Mutating a minibinder against a cysteine-rich CPCC domain protein

This site asks a helical binder to fit a surface made largely of loops, where backbone groups and small polar residues lie among aromatic rings and charges of both signs. The binder must cover the nonpolar patches without stranding polar groups. The target is a cysteine-rich CPCC domain-containing protein from Pseudomonadota, and the sequence shown may be one domain of it. All structures and effects here are computed predictions, with no binding measurements behind them.

Target: MTHDTKFPCPCCGYRVHDREPGFNQVCPICGWEDDLTQLRFARMPGSSNTVSLEEAQLNFRDYGASERRSIGNTRTPVEGEIRDDGWRPIDPSRDNIEQPVRGIAYGDSYPWPDTTVLYYWRMSYWRRVVG

Starting binder, 94 residues: SILEEIVERALRYLPGMGPIMVEQAQNRLVRAAERHGLSVEEVEDLVDNGATPEEEEILEAIFEDFAQRFANNPMLDDETREALLESVLAIIRR

Folding the sequences together gives this model.
């Protein structure tokens, strides 16, 4: 692991995590728990976080936390914590966010071993629409 | 350990991801403990060495929190979600 290499929290965009998506690390800035399913299905509430990623991003903008219960457990970014290049809140008109079908088991279709292709704001996004 | 068994019970309903899913589930259990004011080490100590009735109530709340959030996945059908929840919660009642 390279020194100072960090993965972004998708809710606030800051590079805070030591591990790629899928290890349920809690963002110290906004309180979002890094749930792989909620990154992939970014409009889906109810797994590790009560709110969807999309809602959490609006909450962070509005009151500095991913959800109300996290308000006491957030902080501002510290020196060296920068936002991931090109990070922005979800835009459903631009971002090809996958919608789940209830009752389908998606475990075999995750993009192992590189879950960073789930970062919707990056050029490497696996569902990036061309044209 | 009982914590490992709880994690294993939860994972039997989410095939295909192996060691990453184990670590993911363990971290969710850590988060459940933290939400209730305990470290995972404190939870293990209480399980191994005994708990007062008040501490047992906290342990039950932690394991219920873990199980409910782990099972609260709208991508599972209702039958699978109920089976997962029942399987994990059954170990708490041992």
């Amino acid at each position: 692991m390279t020194h100072d290499t960090k993965f972004p929290c998708p809710c606030c965009g800051y590079r805070v995590h030591d591990r790629e998506p899928g290890f349920n690390q809690v963002c110290p800035i906004c309180g979002w728990e890094d749930d792989l399913t909620q990154l992939r299905f970014a409009r889906m509430p109810g797994s590790s976080n009560t709110v969807s990623l999309e809602e959490a991003q609006l909450n962070f903008r509005d009151y500095g936390a991913s959800e109300r219960r996290s308000i006491g457990n957030t902080r501002t970014p510290v020196e060296g914590e920068i936002r991931d290049d090109g990070w922005r809140p979800i835009d459903p008109s631009r971002d090809n966010i996958e919608q789940p079908v209830r009752g389908i088991a998606y475990g075999d279709s995750y993009p192992w071993p590189d879950t960073t292709v789930l970062y919707y704001w990056r050029m490497s996004y696996w569902r990036r629409v061309v044209g | 350990s009982i914590l490992e068994e709880i994690v294993e019970r939860a994972l039997r309903y989410l095939p295909g991801m192996g060691p990453i899913m184990v670590e993911q589930a363990q971290n969710r259990l850590v988060r459940a403990a933290e939400r209730h004011g305990l470290s995972v080490e404190e939870v293990e100590d209480l399980v191994d060495n005994g708990a007062t009735p008040e501490e047992e109530e906290i342990l039950e709340a932690i394991f219920e929190d873990f199980a409910q959030r782990f099972a609260n996945n709208p991508m599972l059908d209702d039958e699978t979600r109920e089976a997962l929840l029942e399987s994990v919660l059954a170990i708490i009642r041992r």

Each design mutates the best design so far, initially the starting binder, and is compared with it.

Q24H+P74K is predicted to be harmful. In binder helix 2, H24 keeps the glutamine's hydrogen bond to the target's G22 backbone and adds contact with L36 and W112. At loop position 74, lysine lies against target P45, whereas proline rested on M44. Losing a rigid, nonpolar ring may outweigh the new contacts, but neither mutation is tested alone.

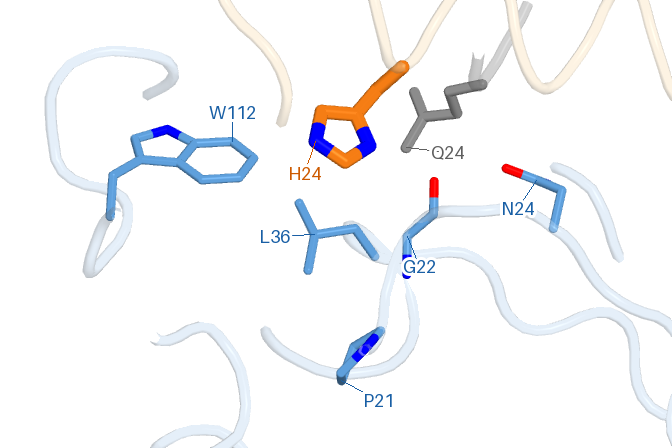
Q24H near target G22, L36 and W112, with the old side chain gray, the new one orange and target residues blue. Here and below, any dashes link polar atoms that lie close in one sampled model; some don't hold up in repeat predictions, and the text doesn't count them.

With R28M, predicted affinity increases greatly. The helix 2 arginine touched target N24, formed a salt bridge with D35 and hydrogen-bonded to S48; methionine simply rests against S48. Elsewhere, binder R69 gains a hydrogen bond to the target's S47 backbone and is no longer close to the like-charged target R69. A neutral side chain may let the binder settle better, even at the price of a salt bridge. R28M is carried forward.

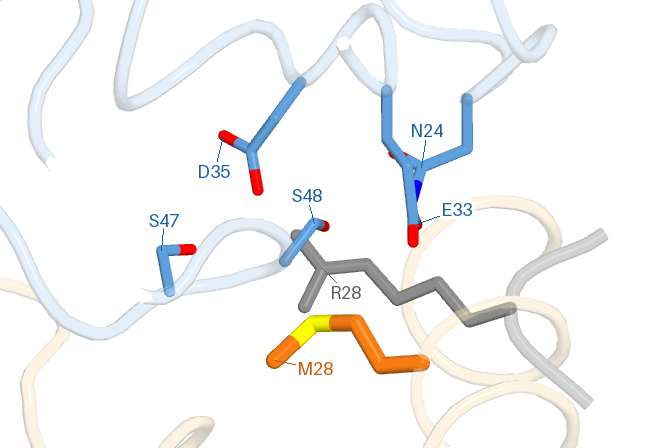
R28M with target N24, D35, S47 and S48.

E23L+N27D is predicted to be very harmful, and the binder can no longer be placed reliably. In helix 2, E23 paired with target R19 and touched F23, while N27 hydrogen-bonded to the F23 backbone and touched N24. Leucine cannot form the salt bridge and aspartate lacks the amide's hydrogen-bond donor, so either could be responsible.

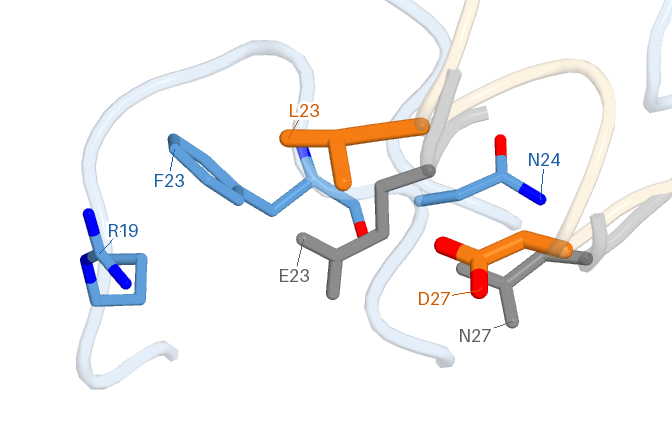
E23L+N27D with target R19, F23 and N24.

M21Q decreases predicted affinity. This helix 2 methionine had no consistent target contact, and glutamine only grazes target L36, G107 and Y110. Binder M17 loses target G107, and binder R69 loses its bond to the S47 backbone. A polar amide may suit these nonpolar surroundings poorly.

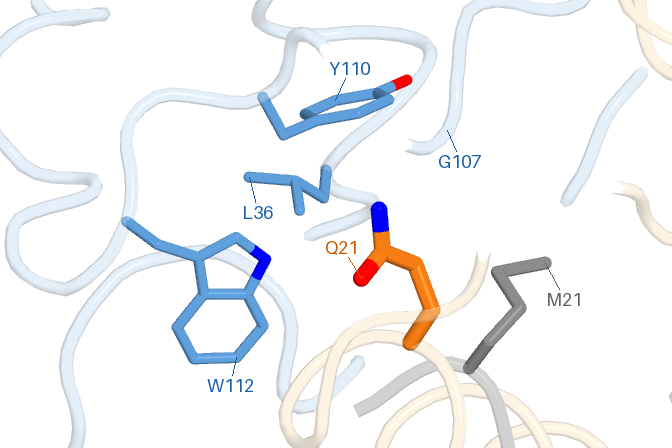
M21Q with target L36, G107, Y110 and W112.

Predicted affinity decreases sharply with R69A, which yields no dependable binding arrangement. The arginine in binder helix 4 lay against target S47 and hydrogen-bonded to its backbone and to T50. Alanine has neither the reach nor the side-chain donors to engage this polar loop, which probably explains the loss.

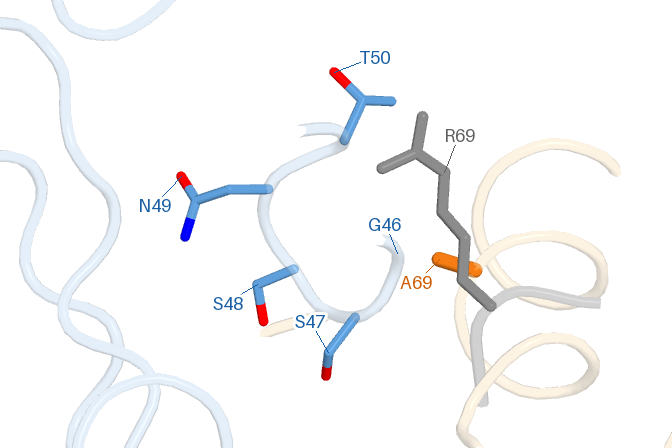
R69A beside the target loop from G46 to T50.

R81M is predicted to be strongly harmful. The helix 5 arginine sat near target R102, an apparently repulsive pairing, and methionine makes no lasting target contact. Binder N72 also loses a backbone hydrogen bond with R102. Removing the like charge might be expected to help, and the local contacts do not explain why it fails to.

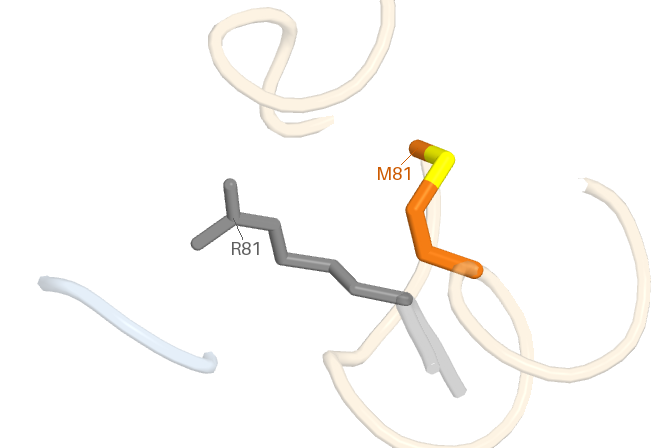
R81M, with the old binder laid onto the new pose and no target residue close enough to draw.

For M17V, predicted affinity decreases. The binder's loop methionine lay against target G107 and Y110, while valine only brushes D108. Binder M21 picks up contact with Y110, but N27 loses its bond to the target's F23 backbone. The short, branched valine seems unable to reproduce methionine's fit.

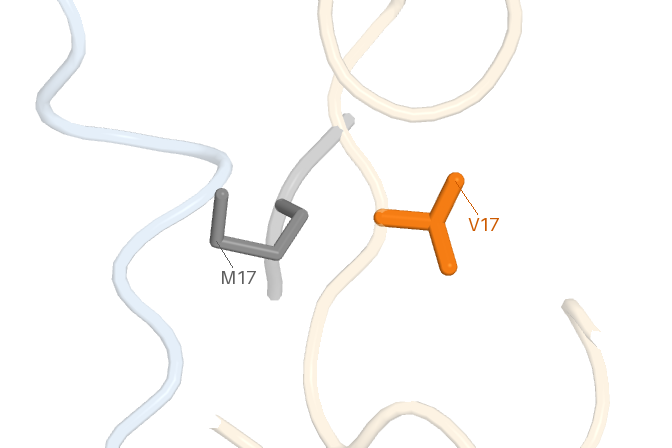
M17V, with the old binder laid onto the new pose and no target residue near enough to show.

I20G+A90G is predicted to be helpful. In helix 2, I20 rested on target F23 and W112, whereas glycine only skims G22 and F23. Binder P19 now takes over both aromatic rings, and Q24 gains contact with target N24. Position 90, in helix 5, has no regular target contact before or after. Removing the isoleucine may let the helix sit closer, although the two mutations are not separated. Both join R28M in the best design so far.

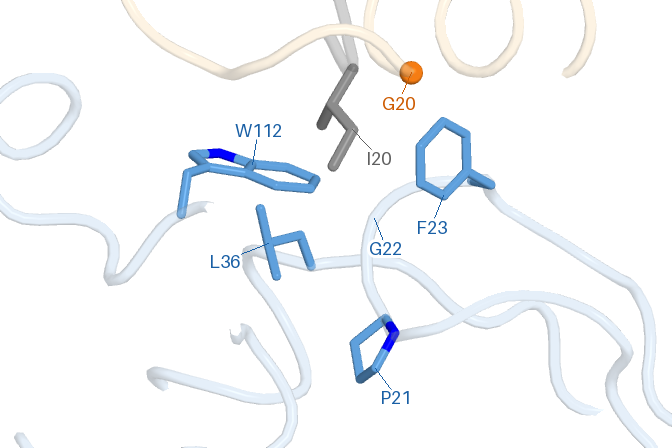
I20G with target G22, F23 and W112.

N27E causes a large decrease in predicted affinity, leaving the binder's placement uncertain. By this stage, binder N27 hydrogen-bonds to target N24. Glutamate is longer, cannot donate a side-chain hydrogen bond and brings negative charge toward target E33. Together with the earlier design containing N27D, this suggests that an acid is unsuitable here.

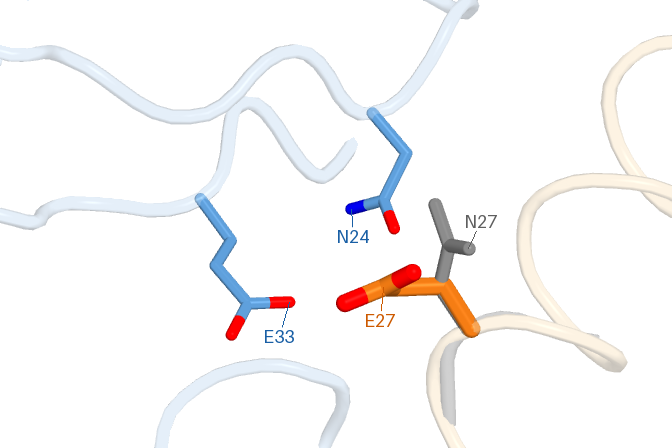
N27E laid onto the earlier design's pose, with target N24 and E33.

M75W+L76S is predicted to be very harmful. In the loop between binder helices 4 and 5, M75 contacted target Y106 and G107; tryptophan keeps Y106 but exchanges G107 for T37. L76 made a backbone hydrogen bond with target R102, while serine only grazes I104 and A105. Binder N72 loses its backbone bond with R102 too. Either the added bulk or the lost leucine could unsettle the loop.

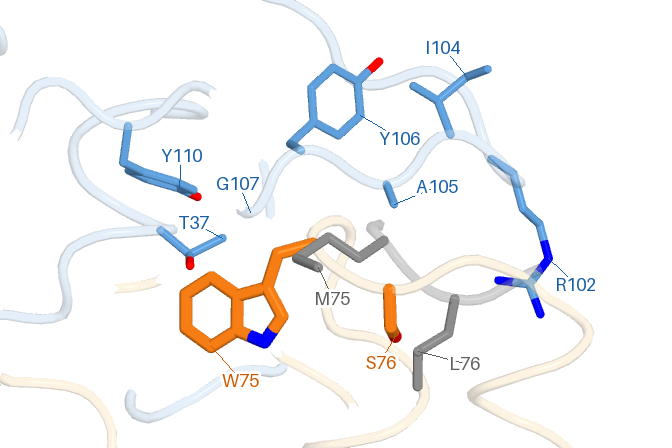
M75W+L76S with target T37, R102, I104, A105, Y106 and G107.

With M17W+N27Q, predicted affinity decreases steeply and the binder moves on the target. W17 has no persistent contact where methionine touched target Y110. Q27 lies against target F23 in place of the asparagine's bond to N24, and binder P19 loses F23. Both positions may need a particular length and shape, but their contributions cannot be told apart.

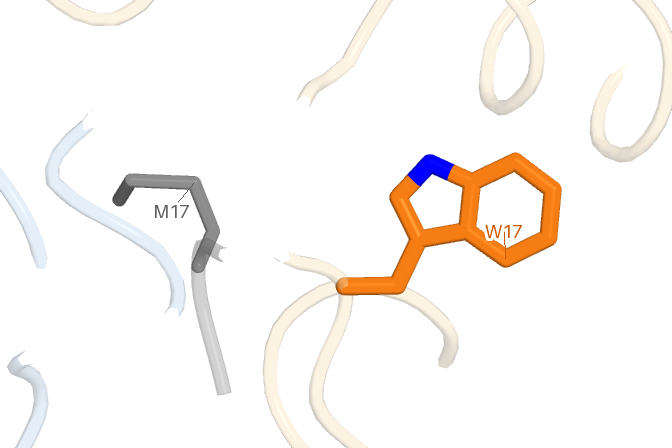
M17W, with the old binder laid onto the new pose and no target residue within drawing range.

R69P is predicted to be severely harmful and gives no credible docking. Binder R69 lay along target G46, S47 and T50, hydrogen-bonding to the S47 backbone and to T50. Proline, like alanine, removes these side-chain bonds, and it may also distort helix 4.

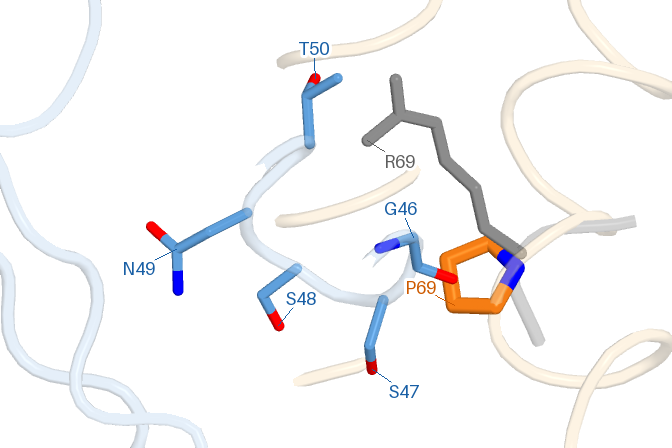
R69P laid onto the earlier design's pose, with target G46 through T50.

L76R decreases predicted affinity by a large margin. The loop's backbone bond from position 76 to target R102 gives way to faint contact with R102 and G103. Binder D78 gains a salt bridge with R102, but N72 loses its bonds to R102 and the P45 backbone. Since leucine bonded through its backbone, its side chain may matter by holding the loop in shape.

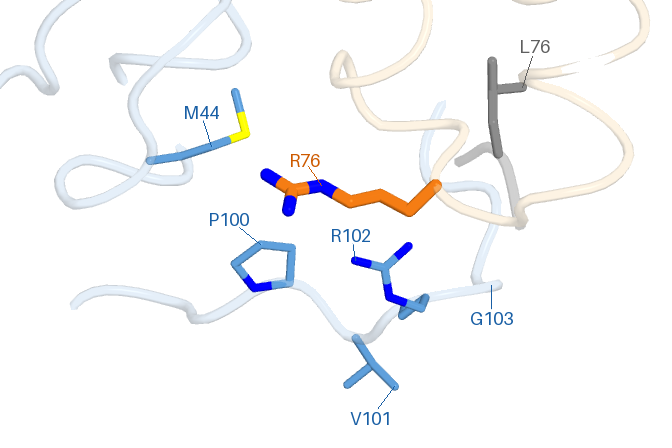
L76R with target M44, P100, R102 and G103.

D78E+R81N is predicted to be highly harmful. In helix 5, D78 lightly touched target R102 and R81 lay near it; neither replacement keeps a stable target contact. Farther away, binder M17 loses target Y110 and P19 loses F23. As with R81M, removing the like charge brings no predicted benefit. The arginine might support the binder's own structure, but the cause is unresolved.

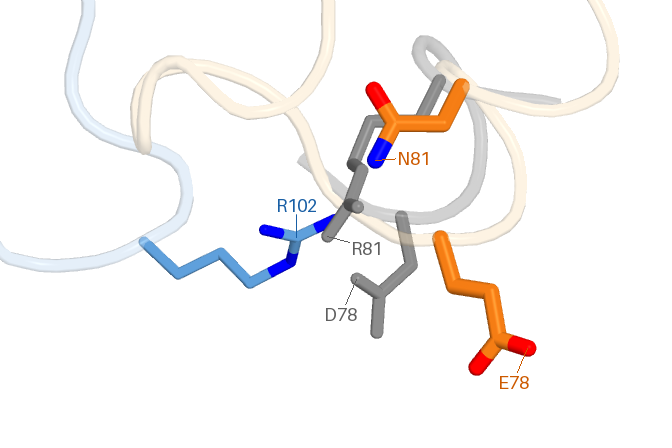
D78E+R81N with target R102.

L76M also produces a large decrease in predicted affinity. Methionine preserves the nonpolar character but makes only glancing contact with target R102, and the backbone bonds from binder positions 72 and 76 to that residue disappear. The serine and arginine designs lose the same bonds, suggesting that the loop depends on leucine's shape more than on hydrophobicity alone.

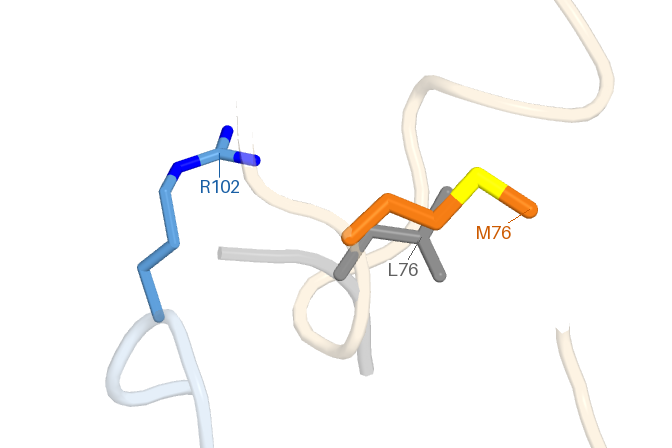
L76M with target R102.

Q24Y+N72S is predicted to be very harmful, and the binder repositions. Q24 touched target N24 and hydrogen-bonded to D35. Tyrosine keeps a bond to D35, adds a backbone bond with N24 and spreads over D35, L36 and T37. In helix 4, however, N72 bonded to target R102 and the P45 and G46 backbones, while serine only brushes G46 and S47. Losing that network is a plausible cause, though the bulky tyrosine may also displace helix 2.

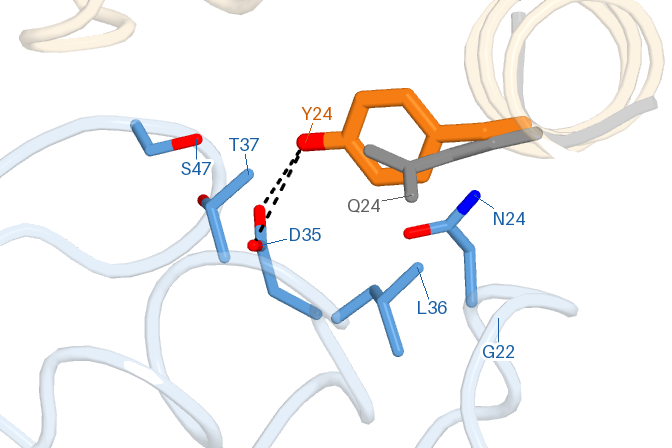
Q24Y, with the old binder laid onto the new pose, near target N24, D35, L36 and T37.

The best design overall carries I20G+R28M+A90G. Its predicted affinity is far higher than that of the starting binder, and its interface is modelled with confidence.

Final binder: SILEEIVERALRYLPGMGPGMVEQAQNMLVRAAERHGLSVEEVEDLVDNGATPEEEEILEAIFEDFAQRFANNPMLDDETREALLESVLGIIRR

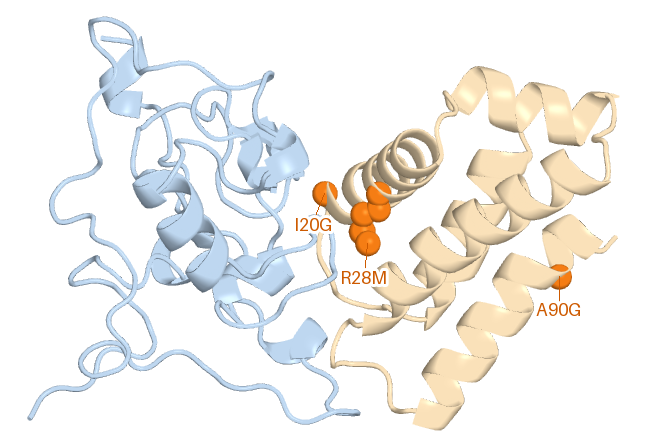
The final complex, with the target pale blue, the binder pale orange and side chains that differ from the start as orange spheres.

The predictions favor a binder that meets this target's polar loops with well-placed hydrogen bonds. Binder R69 supplies a long donor side chain for target S47 and T50, and N72 supplies an amide linking P45, G46 and R102. In the adjoining binder loop, N73 bonds to target T37 and R102, P74 fits among F41, M44, P100 and Y106, and M75 covers Y106 and G107. Leucine is preferred at 76, where the backbone engages R102.

In and around helix 2, the predictions favor modest nonpolar side chains beside neutral amides. Binder M17 meets target Y110, P19 meets F23 and W112, and M28 meets S47 and S48. Glycine at 20, tested only with A90G, appears to leave room for this fit. Binder Q24 bonds to target D35 and N27 to N24, while R31 pairs with E33.

The predictions argue against arginine at binder position 28, an acid at 27, glutamine at 21, valine at 17 and the replacements tried at 69, 76 and 81. Larger rings at 17, 24 and 75 are also disfavored, though only tested in pairs of mutations. Added contact, a salt bridge or the removal of a like charge does not by itself ensure higher predicted affinity here.